The starting design is an antibody Fv directed at a DUF1828 domain-containing protein from Companilactobacillus sp., and it has no well-defined predicted pose on that target. All structures and outcomes here come from computational prediction, not from measurement.

Target: MDNKEYFTFPFEVGPLNGVKLRSISDSGMTYISDEGKVVSKLVVSGISPTKIEECAAKFGVTFADQILSIKVNNSELKMGKDKILQTILILATSR

Starting design: VH: EVQLVESGGGVVQPGGSLRLSCVASGFTFSKYRMNWVRQAPGKGLEWVAFVRSDGIIQYYAESVRGRFTISRDDSKNTVFLQMDSLRPEDTAIYYCAKDRVLITPSGRVSYLEHWGQGTLVTVSS VL: QSALTQPASVSGSPGQSITISCTGTTSDDGDLDFISWYQQHPGKAPKAIIFDVSKRPSGISNRFSGSKFGNTASLTISGLQAEDEADYYCAADTGLLPWLFGGGTKVTVL

In silico complex, binder last:
């Protein structure tokens, strides 16, 4: 069962002009991802992949294949969204 | 030189099982997402599954979901495809493929950079 | 639901140019921005010949070129040669979503 959902956040922060995340729900779990779109903007703006990985780890967010993602139980959807957004906002405001 | 060598194909009856292996060399295996792509006789290419470089997330084509399991063992540079409840329509050459992900000013780009020579799976009663 | 549509066959004479189209029938933003092309000779594995719409992997002849306009990506083979006779597939990867292949185009050199 594939439930796809988009979440758009109109943040104008650092190199970002809006953040769009996708979620896919399957078998009681939800996978939330930037689909690599936020990562690519961060990297092009000069933020190192190592810094992205380190920051993601602090929030339990996975960075792999140049994608930020988090997998949570369906009951934890809000927490998952908050964690990946916090990761993105911290990276986008890095000096 | 990058090499991908598939094995484990063969002839099996419907409802049977097979386990495919793909041994990789010539690159840092743990850094790359790995794929299985199949081609039925006389037909086009059909993506089957991939496993991310971190090994945590797997994706499957709807036609195989619940029957096939992709996995990787980075210590052996090997990606596997466990195929259960096989059906005649699963008959195909199964290719292992390494994709490559690049960050460009236009975004995140990927393509299936290297392919193995394939292993034949035949499901017939 | 997304699909990539290719013509079933294209033919040309040696030395001429041919073009193979790949048209998206459904996409969220940007699916065709990252099209790749694969060549497959009979009995052989596919080989990547174009990625990121127009870029060539190392070792691929500059007779192969790619472009995009709107929802249509194109592969052009110039200076057509007998060894170009093969099947050609376009493909897209949208991140989390599975690889999507076109149906393939058989190129015949007359």
């Amino acid at each position: 069962m594939d439930n796809k959902e988009y979440f758009t956040f109109p943040f104008e922060v650092g190199p970002l002009n809006g953040v769009k995340l996708r979620s896919i729900s399957d078998s009681g779990m939800t996978y939330i991802s930037d689909e690599g779109k936020v990562v690519s903007k961060l990297v092009v703006s000069g933020i190192s992949p190592t810094k992205i990985e380190e920051c993601a780890a602090k929030f339990g967010v996975t960075f792999a294949d140049q994608i930020l993602s988090i997998k949570v139980n369906n009951s934890e959807l809000k927490m998952g969204k908050d964690k990946i957004l916090q990761t993105i906002l911290i990276l986008a405001t890095s000096r | 030189e990058v090499q991908l060598v598939e094995s484990g194909g063969g002839v099996v009856q419907p409802g049977g099982s097979l386990r495919l292996s793909c041994v990789a060399s010539g690159f840092t295996f743990s850094k790359y997402r790995m794929n299985w792509v199949r081609q039925a006789p006389g037909k086009g290419l059909e993506w089957v599954a991939f496993v991310r470089s971190d090994g945590i997330i797997q994706y499957y084509a709807e036609s195989v979901r619940g029957r096939f399991t992709i996995s990787r063992d980075d210590s052996k540079n090997t990606v596997f495809l466990q195929m259960d409840s096989l059906r005649p329509e699963d008959t195909a050459i199964y290719y292992c493929a390494k994709d490559r992900v690049l960050i460009t000013p236009s975004g995140r780009v990927s393509y299936l950079e290297h392919w193995g020579q394939g292993t034949l799976v035949t499901v017939s009663s | 639901q997304s699909a990539l549509t290719q013509p079933a066959s294209v033919s040309g004479s040696p030395g001429q140019s041919i073009t193979i189209s790949c048209t998206g029938t459904t996409s969220d933003d940007g699916d065709l921005d990252f099209i790749s092309w694969y060549q497959q000779h009979p009995g052989k594995a596919p080989k990547a010949i174009i990625f990121d719409v127009s870029k060539r992997p190392s070792g691929i002849s500059n007779r192969f070129s790619g472009s995009k306009f709107g929802n249509t990506a194109s592969l052009t083979i110039s200076g057509l040669q007998a060894e170009d006779e093969a099947d050609y597939y376009c493909a897209a990867d949208t991140g989390l979503l599975p690889w999507l292949f076109g149906g393939g185009t058989k190129v015949t050199v007359l």

Binder residues are marked HC (heavy chain) or LC (light chain), and unmarked residues belong to the target. Numbering runs sequentially along each chain. Each mutant is built on the current lead, initially the starting design.

HC Q58D on the binder: predicted binding is up on the starting design, and this mutant becomes the lead. The Fv now settles into a pose, with the new CDR-H2 aspartate just grazing target Y31. So light a contact does not explain the gain, though the added negative charge may help orient the loop.

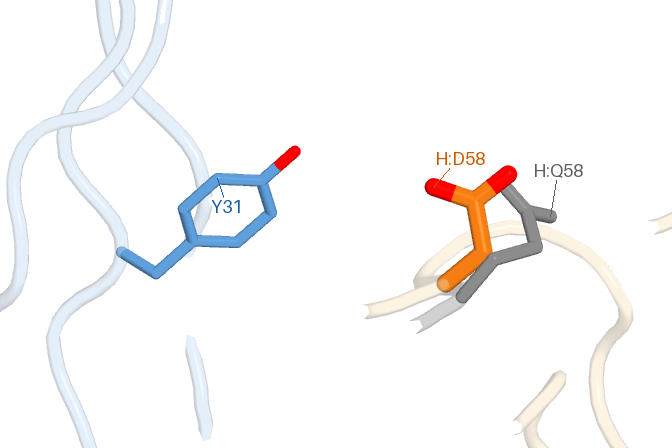
HC Q58D near target Y31, with the old side chain in gray, the new one in orange and target residues in blue. The close-ups each come from a single predicted structure, whose polar contacts are dashed; the text counts only contacts that most of the models share.

The HC I56W mutant is predicted to bind about as well as the current lead and is not kept. In CDR-H2, the isoleucine only brushes target K71, whereas the broad indole lies against both Y31 and K71. However, HC R52 loses its hydrogen bond to the A64 backbone, which may cancel the extra packing.

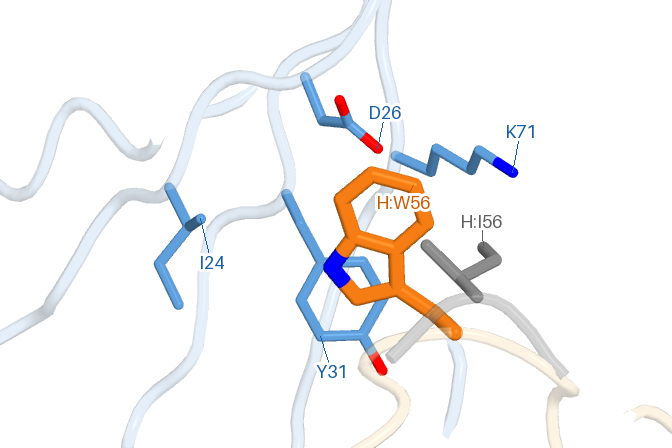
HC I56W with target I24, D26, Y31 and K71, the old binder laid onto the new pose.

In terms of predicted binding, HC I103N is a step backward, so the lead stands. This CDR-H3 isoleucine rests on S40 and V43 of a target helix and on Q66. With asparagine, no reliable pose emerges, probably because a polar amide is a poor partner for the nonpolar surface around V43.

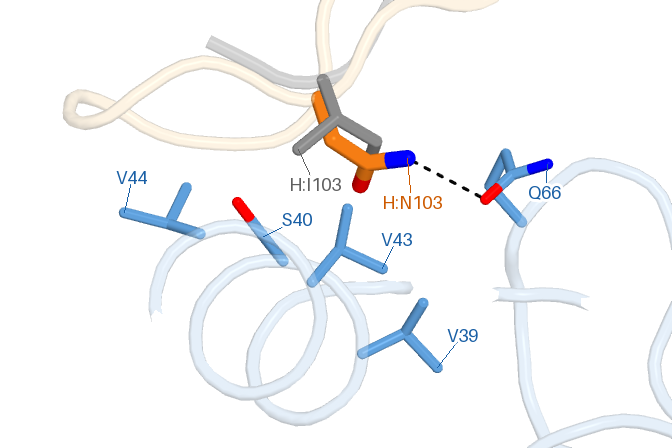
HC I103N with target V39, S40, V43, V44 and Q66.

HC R108Q with LC L96R: predicted binding falls sharply, and both are dropped. HC R108, in CDR-H3, lies along target G36, Q66 and I67 and hydrogen-bonds to the D65 backbone. LC L96, in CDR-L3, sits against R22, I24 and S33. The mutant has no settled pose. Glutamine lacks arginine's reach and charge, while the new LC arginine could be repelled by R22, so either replacement may be responsible.

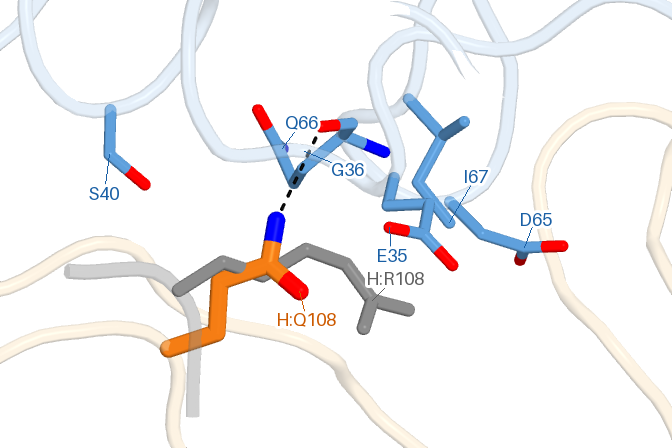
HC R108Q with target E35, G36, S40, D65, Q66 and I67.

The mutant combining HC R108S and LC D29M is expected to bind less well than the current lead and is set aside. Again the pose is uncertain. LC D29, in CDR-L1, has no stable target contact in this lead, which points to the loss of the arginine's packing and hydrogen bond, although the pair does not isolate it.

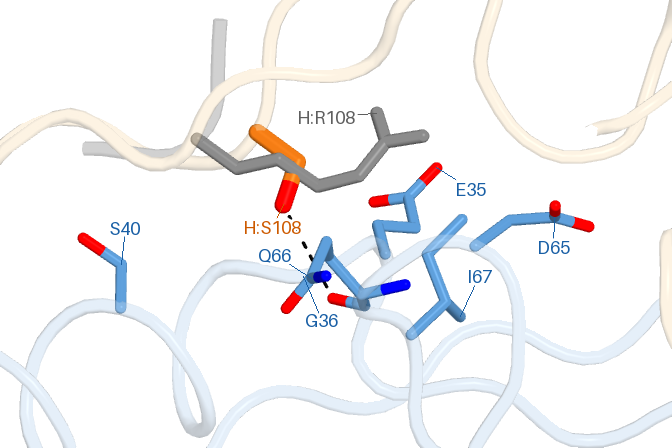
HC R108S with target E35, G36, S40, D65, Q66 and I67.

For predicted binding, HC Y32T is an improvement and gives the new lead. Tyrosine and threonine at this CDR-H1 position both make only glancing contact with target D65, so the contacts leave the gain unexplained.

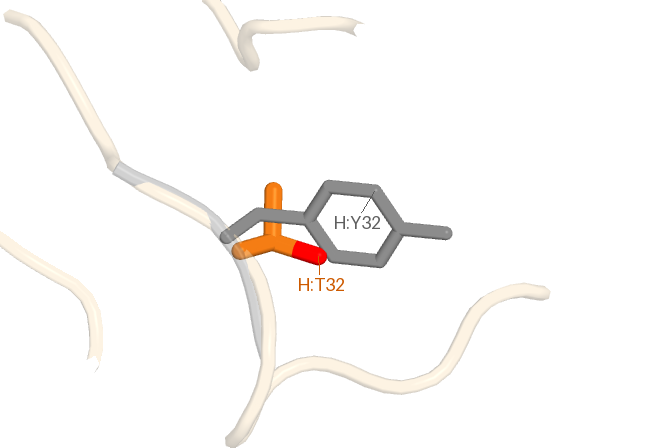
HC Y32T, with no target residue close enough to be drawn.

HC R52S: predicted binding is far up, and the replacement carries forward. The CDR-H2 arginine forms a salt bridge with target D65 and a hydrogen bond to S69, while serine only skims A64 and D65. In exchange, HC D58 gains a backbone hydrogen bond to Y31 and a salt bridge with K71, and HC Y59 hydrogen-bonds to D2. Removing the long side chain apparently lets the loop seat better, which is worth more than the arginine's own bonds.

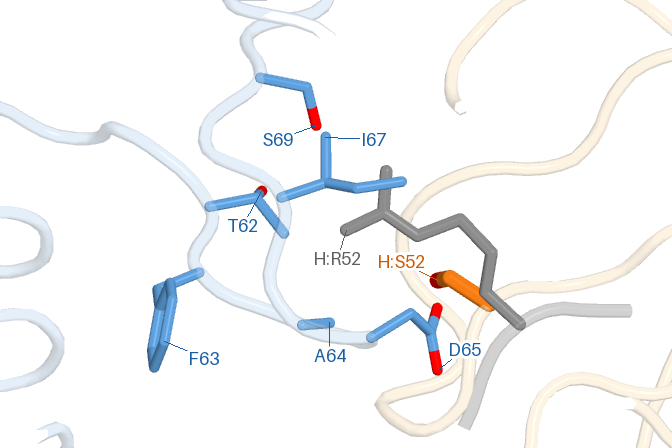
HC R52S with target T62, F63, A64, D65, I67 and S69.

The HC S53H mutant is predicted to bind far more weakly than the current lead and is discarded. This CDR-H2 serine holds target D65 through both a backbone and a side-chain hydrogen bond. Histidine keeps only the backbone bond and leans on A64, while HC E62 picks up contact with M1. The small hydroxyl seems to suit the carboxylate in a way the bulky ring cannot.

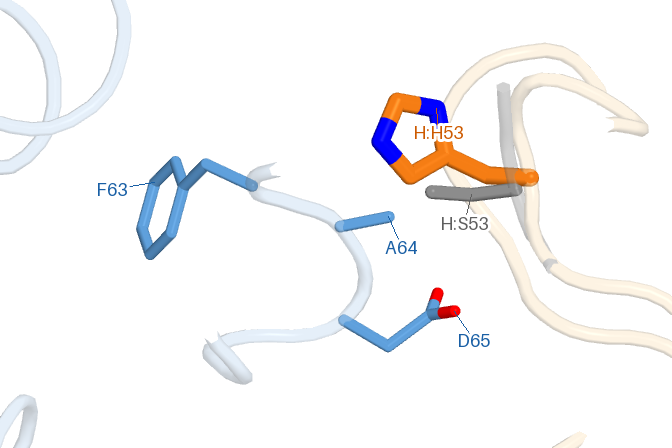
HC S53H with target F63, A64 and D65.

In terms of modelled binding, LC D29L is neither a gain nor a loss, and the lead is unchanged. The aspartate by now lies against target Y6, whereas leucine makes only marginal contact with R22. The Y6 contact therefore appears to contribute little.

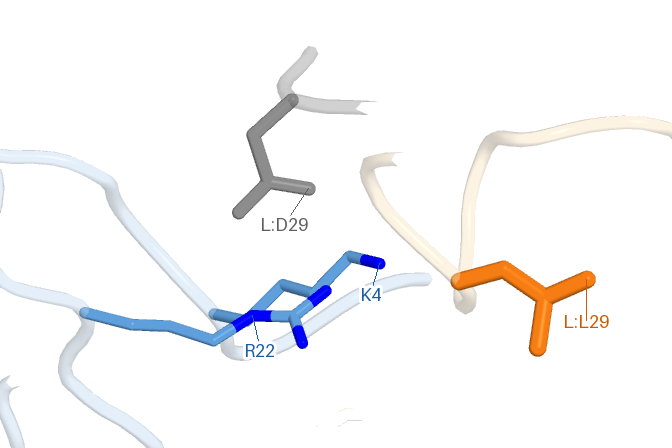
LC D29L with target K4 and R22, the old binder laid onto the new pose.

LC L96I with LC P98G: predicted binding is up, and both enter the lead. Like the leucine, LC I96 covers the target strand residues I24, Y31 and S33, and it adds a backbone hydrogen bond to E35. Position LC 98 has no lasting target contact before or after. LC D29 gains a hydrogen bond to Y6 and LC T94 a backbone one to R22, while the HC D58 bond to Y31 and the LC L97 contact with K4 disappear. CDR-L3 seems to resettle, whether through isoleucine's branching, glycine's flexibility or both.

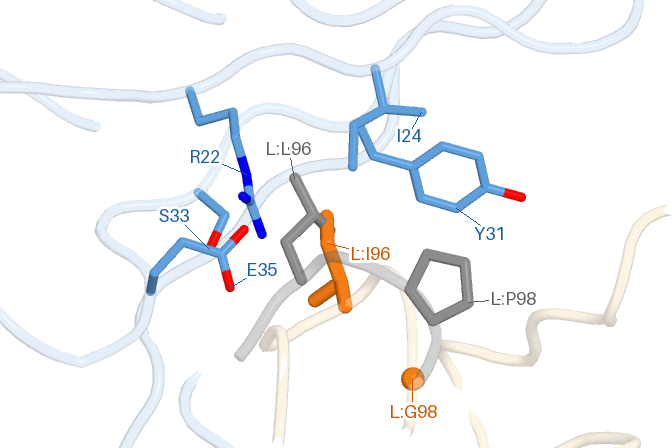
LC L96I and LC P98G with target R22, I24, Y31, S33 and E35.

The HC G107L mutant is expected to bind much less well than the current lead and is not retained. The CDR-H3 glycine barely reaches target S40. Leucine gains a backbone hydrogen bond there, and LC L97 regains K4. However, the LC D31 salt bridge with R22 is lost, as are the backbone bonds from LC T94 to R22 and LC I96 to E35. A bulky side chain here may shift the Fv enough to loosen the light chain's hold.

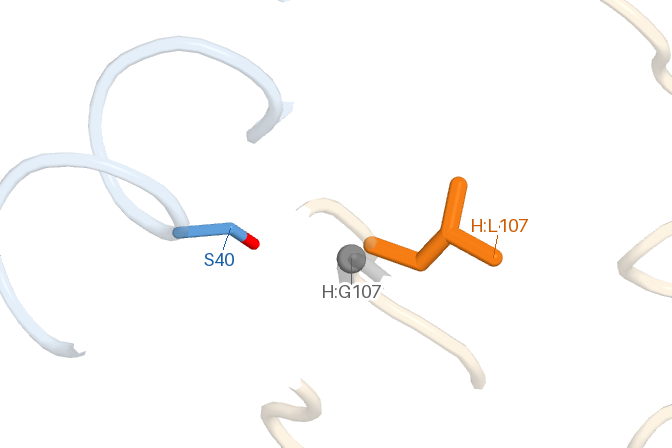
HC G107L with target S40.

For predicted binding, LC D29S with LC G95R is level with the current lead, which stays. Serine gives up the aspartate's contacts with target Y6 and K37. In CDR-L3, arginine replaces a lightly touching glycine, packing against E35 and K37 and hydrogen-bonding to the E35 backbone. R22 loses its bonds to LC D31 and LC T94 but pairs with LC D28. LC I96 gains I67, and HC R108 loses G36. These exchanges appear to balance.

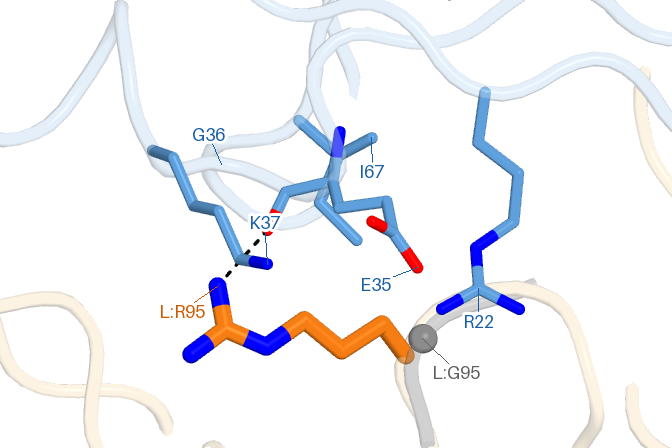
LC G95R with target R22, E35, G36, K37 and I67.

HC I103V with LC L97Y: predicted binding is down, and neither is kept. Valine still meets target S40, V43 and Q66, and tyrosine, like the CDR-L3 leucine, meets R22 and I24. Yet the LC D31 salt bridge and the LC I96 bond to E35 are gone. Either the smaller valine or the larger ring could be disturbing the fit.

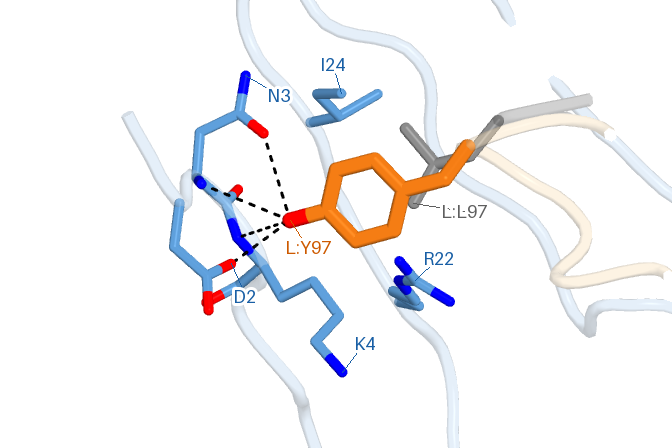
LC L97Y with target D2, N3, K4, R22 and I24.

The mutant carrying HC G107V and LC G95P is predicted to bind far less well than the current lead and is dropped. Valine hardly touches target S40, just like the glycine, and proline presses on E35. LC D29 no longer packs against Y6, and both the LC D31 and LC T94 bonds to R22 break. This echoes HC G107L, but proline's rigid backbone could also be the cause.

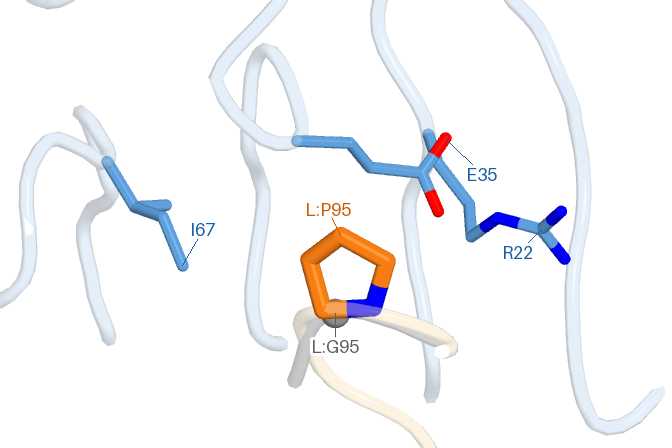
LC G95P with target R22, E35 and I67.

In terms of predicted binding, HC R108K is a large step backward, and the lead holds. Lysine keeps the charge and the packing on target G36, Q66 and I67, but misses the hydrogen bond to the D65 backbone. The LC D31 salt bridge and the LC I96 bond to E35 also go. Charge alone seems insufficient, suggesting that arginine's long, flat hydrogen-bond donor anchors the pose.

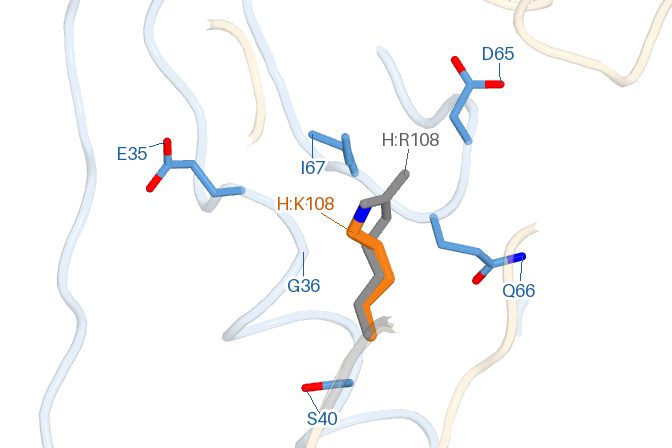
HC R108K with target E35, G36, S40, D65, Q66 and I67.

The best design overall carries HC Y32T, HC R52S, HC Q58D, LC L96I and LC P98G. It has a well-defined modelled interface and is predicted to bind far better than the starting design.

Final design: VH: EVQLVESGGGVVQPGGSLRLSCVASGFTFSKTRMNWVRQAPGKGLEWVAFVSSDGIIDYYAESVRGRFTISRDDSKNTVFLQMDSLRPEDTAIYYCAKDRVLITPSGRVSYLEHWGQGTLVTVSS VL: QSALTQPASVSGSPGQSITISCTGTTSDDGDLDFISWYQQHPGKAPKAIIFDVSKRPSGISNRFSGSKFGNTASLTISGLQAEDEADYYCAADTGILGWLFGGGTKVTVL

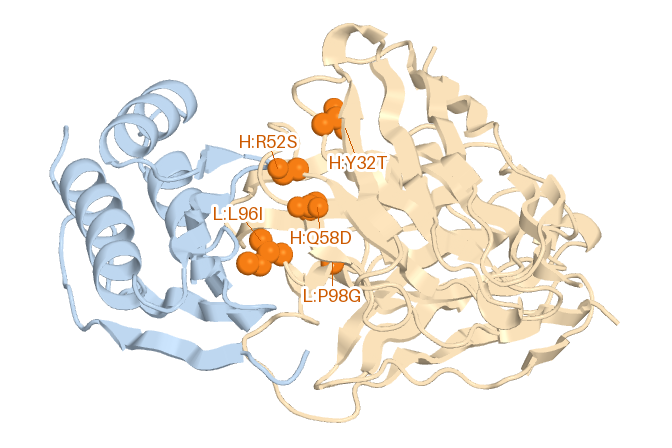
The whole final complex, with the target in pale blue, the binder in pale orange and side chains that differ from the start as orange spheres.

The predictions favor a binder that holds the target's D65–Q66 loop with arginine at HC 108 and a small hydroxyl at HC 53, supported by HC R33. Nearby, they prefer serine to arginine at HC 52, threonine at HC 32 and aspartate at HC 58. The helix at S40 and V43 suits isoleucine at HC 103 and glycine at HC 107. On the strands around I24 and Y31, they favor aliphatic side chains at LC 96 and LC 97, with glycine at LC 98 accompanying LC I96, and an acidic partner such as LC D31 for R22. HC 56 and LC 29 show some tolerance. The changes to avoid are added bulk at HC 53 or HC 107, a polar amide at HC 103, and losing HC R108, even to lysine.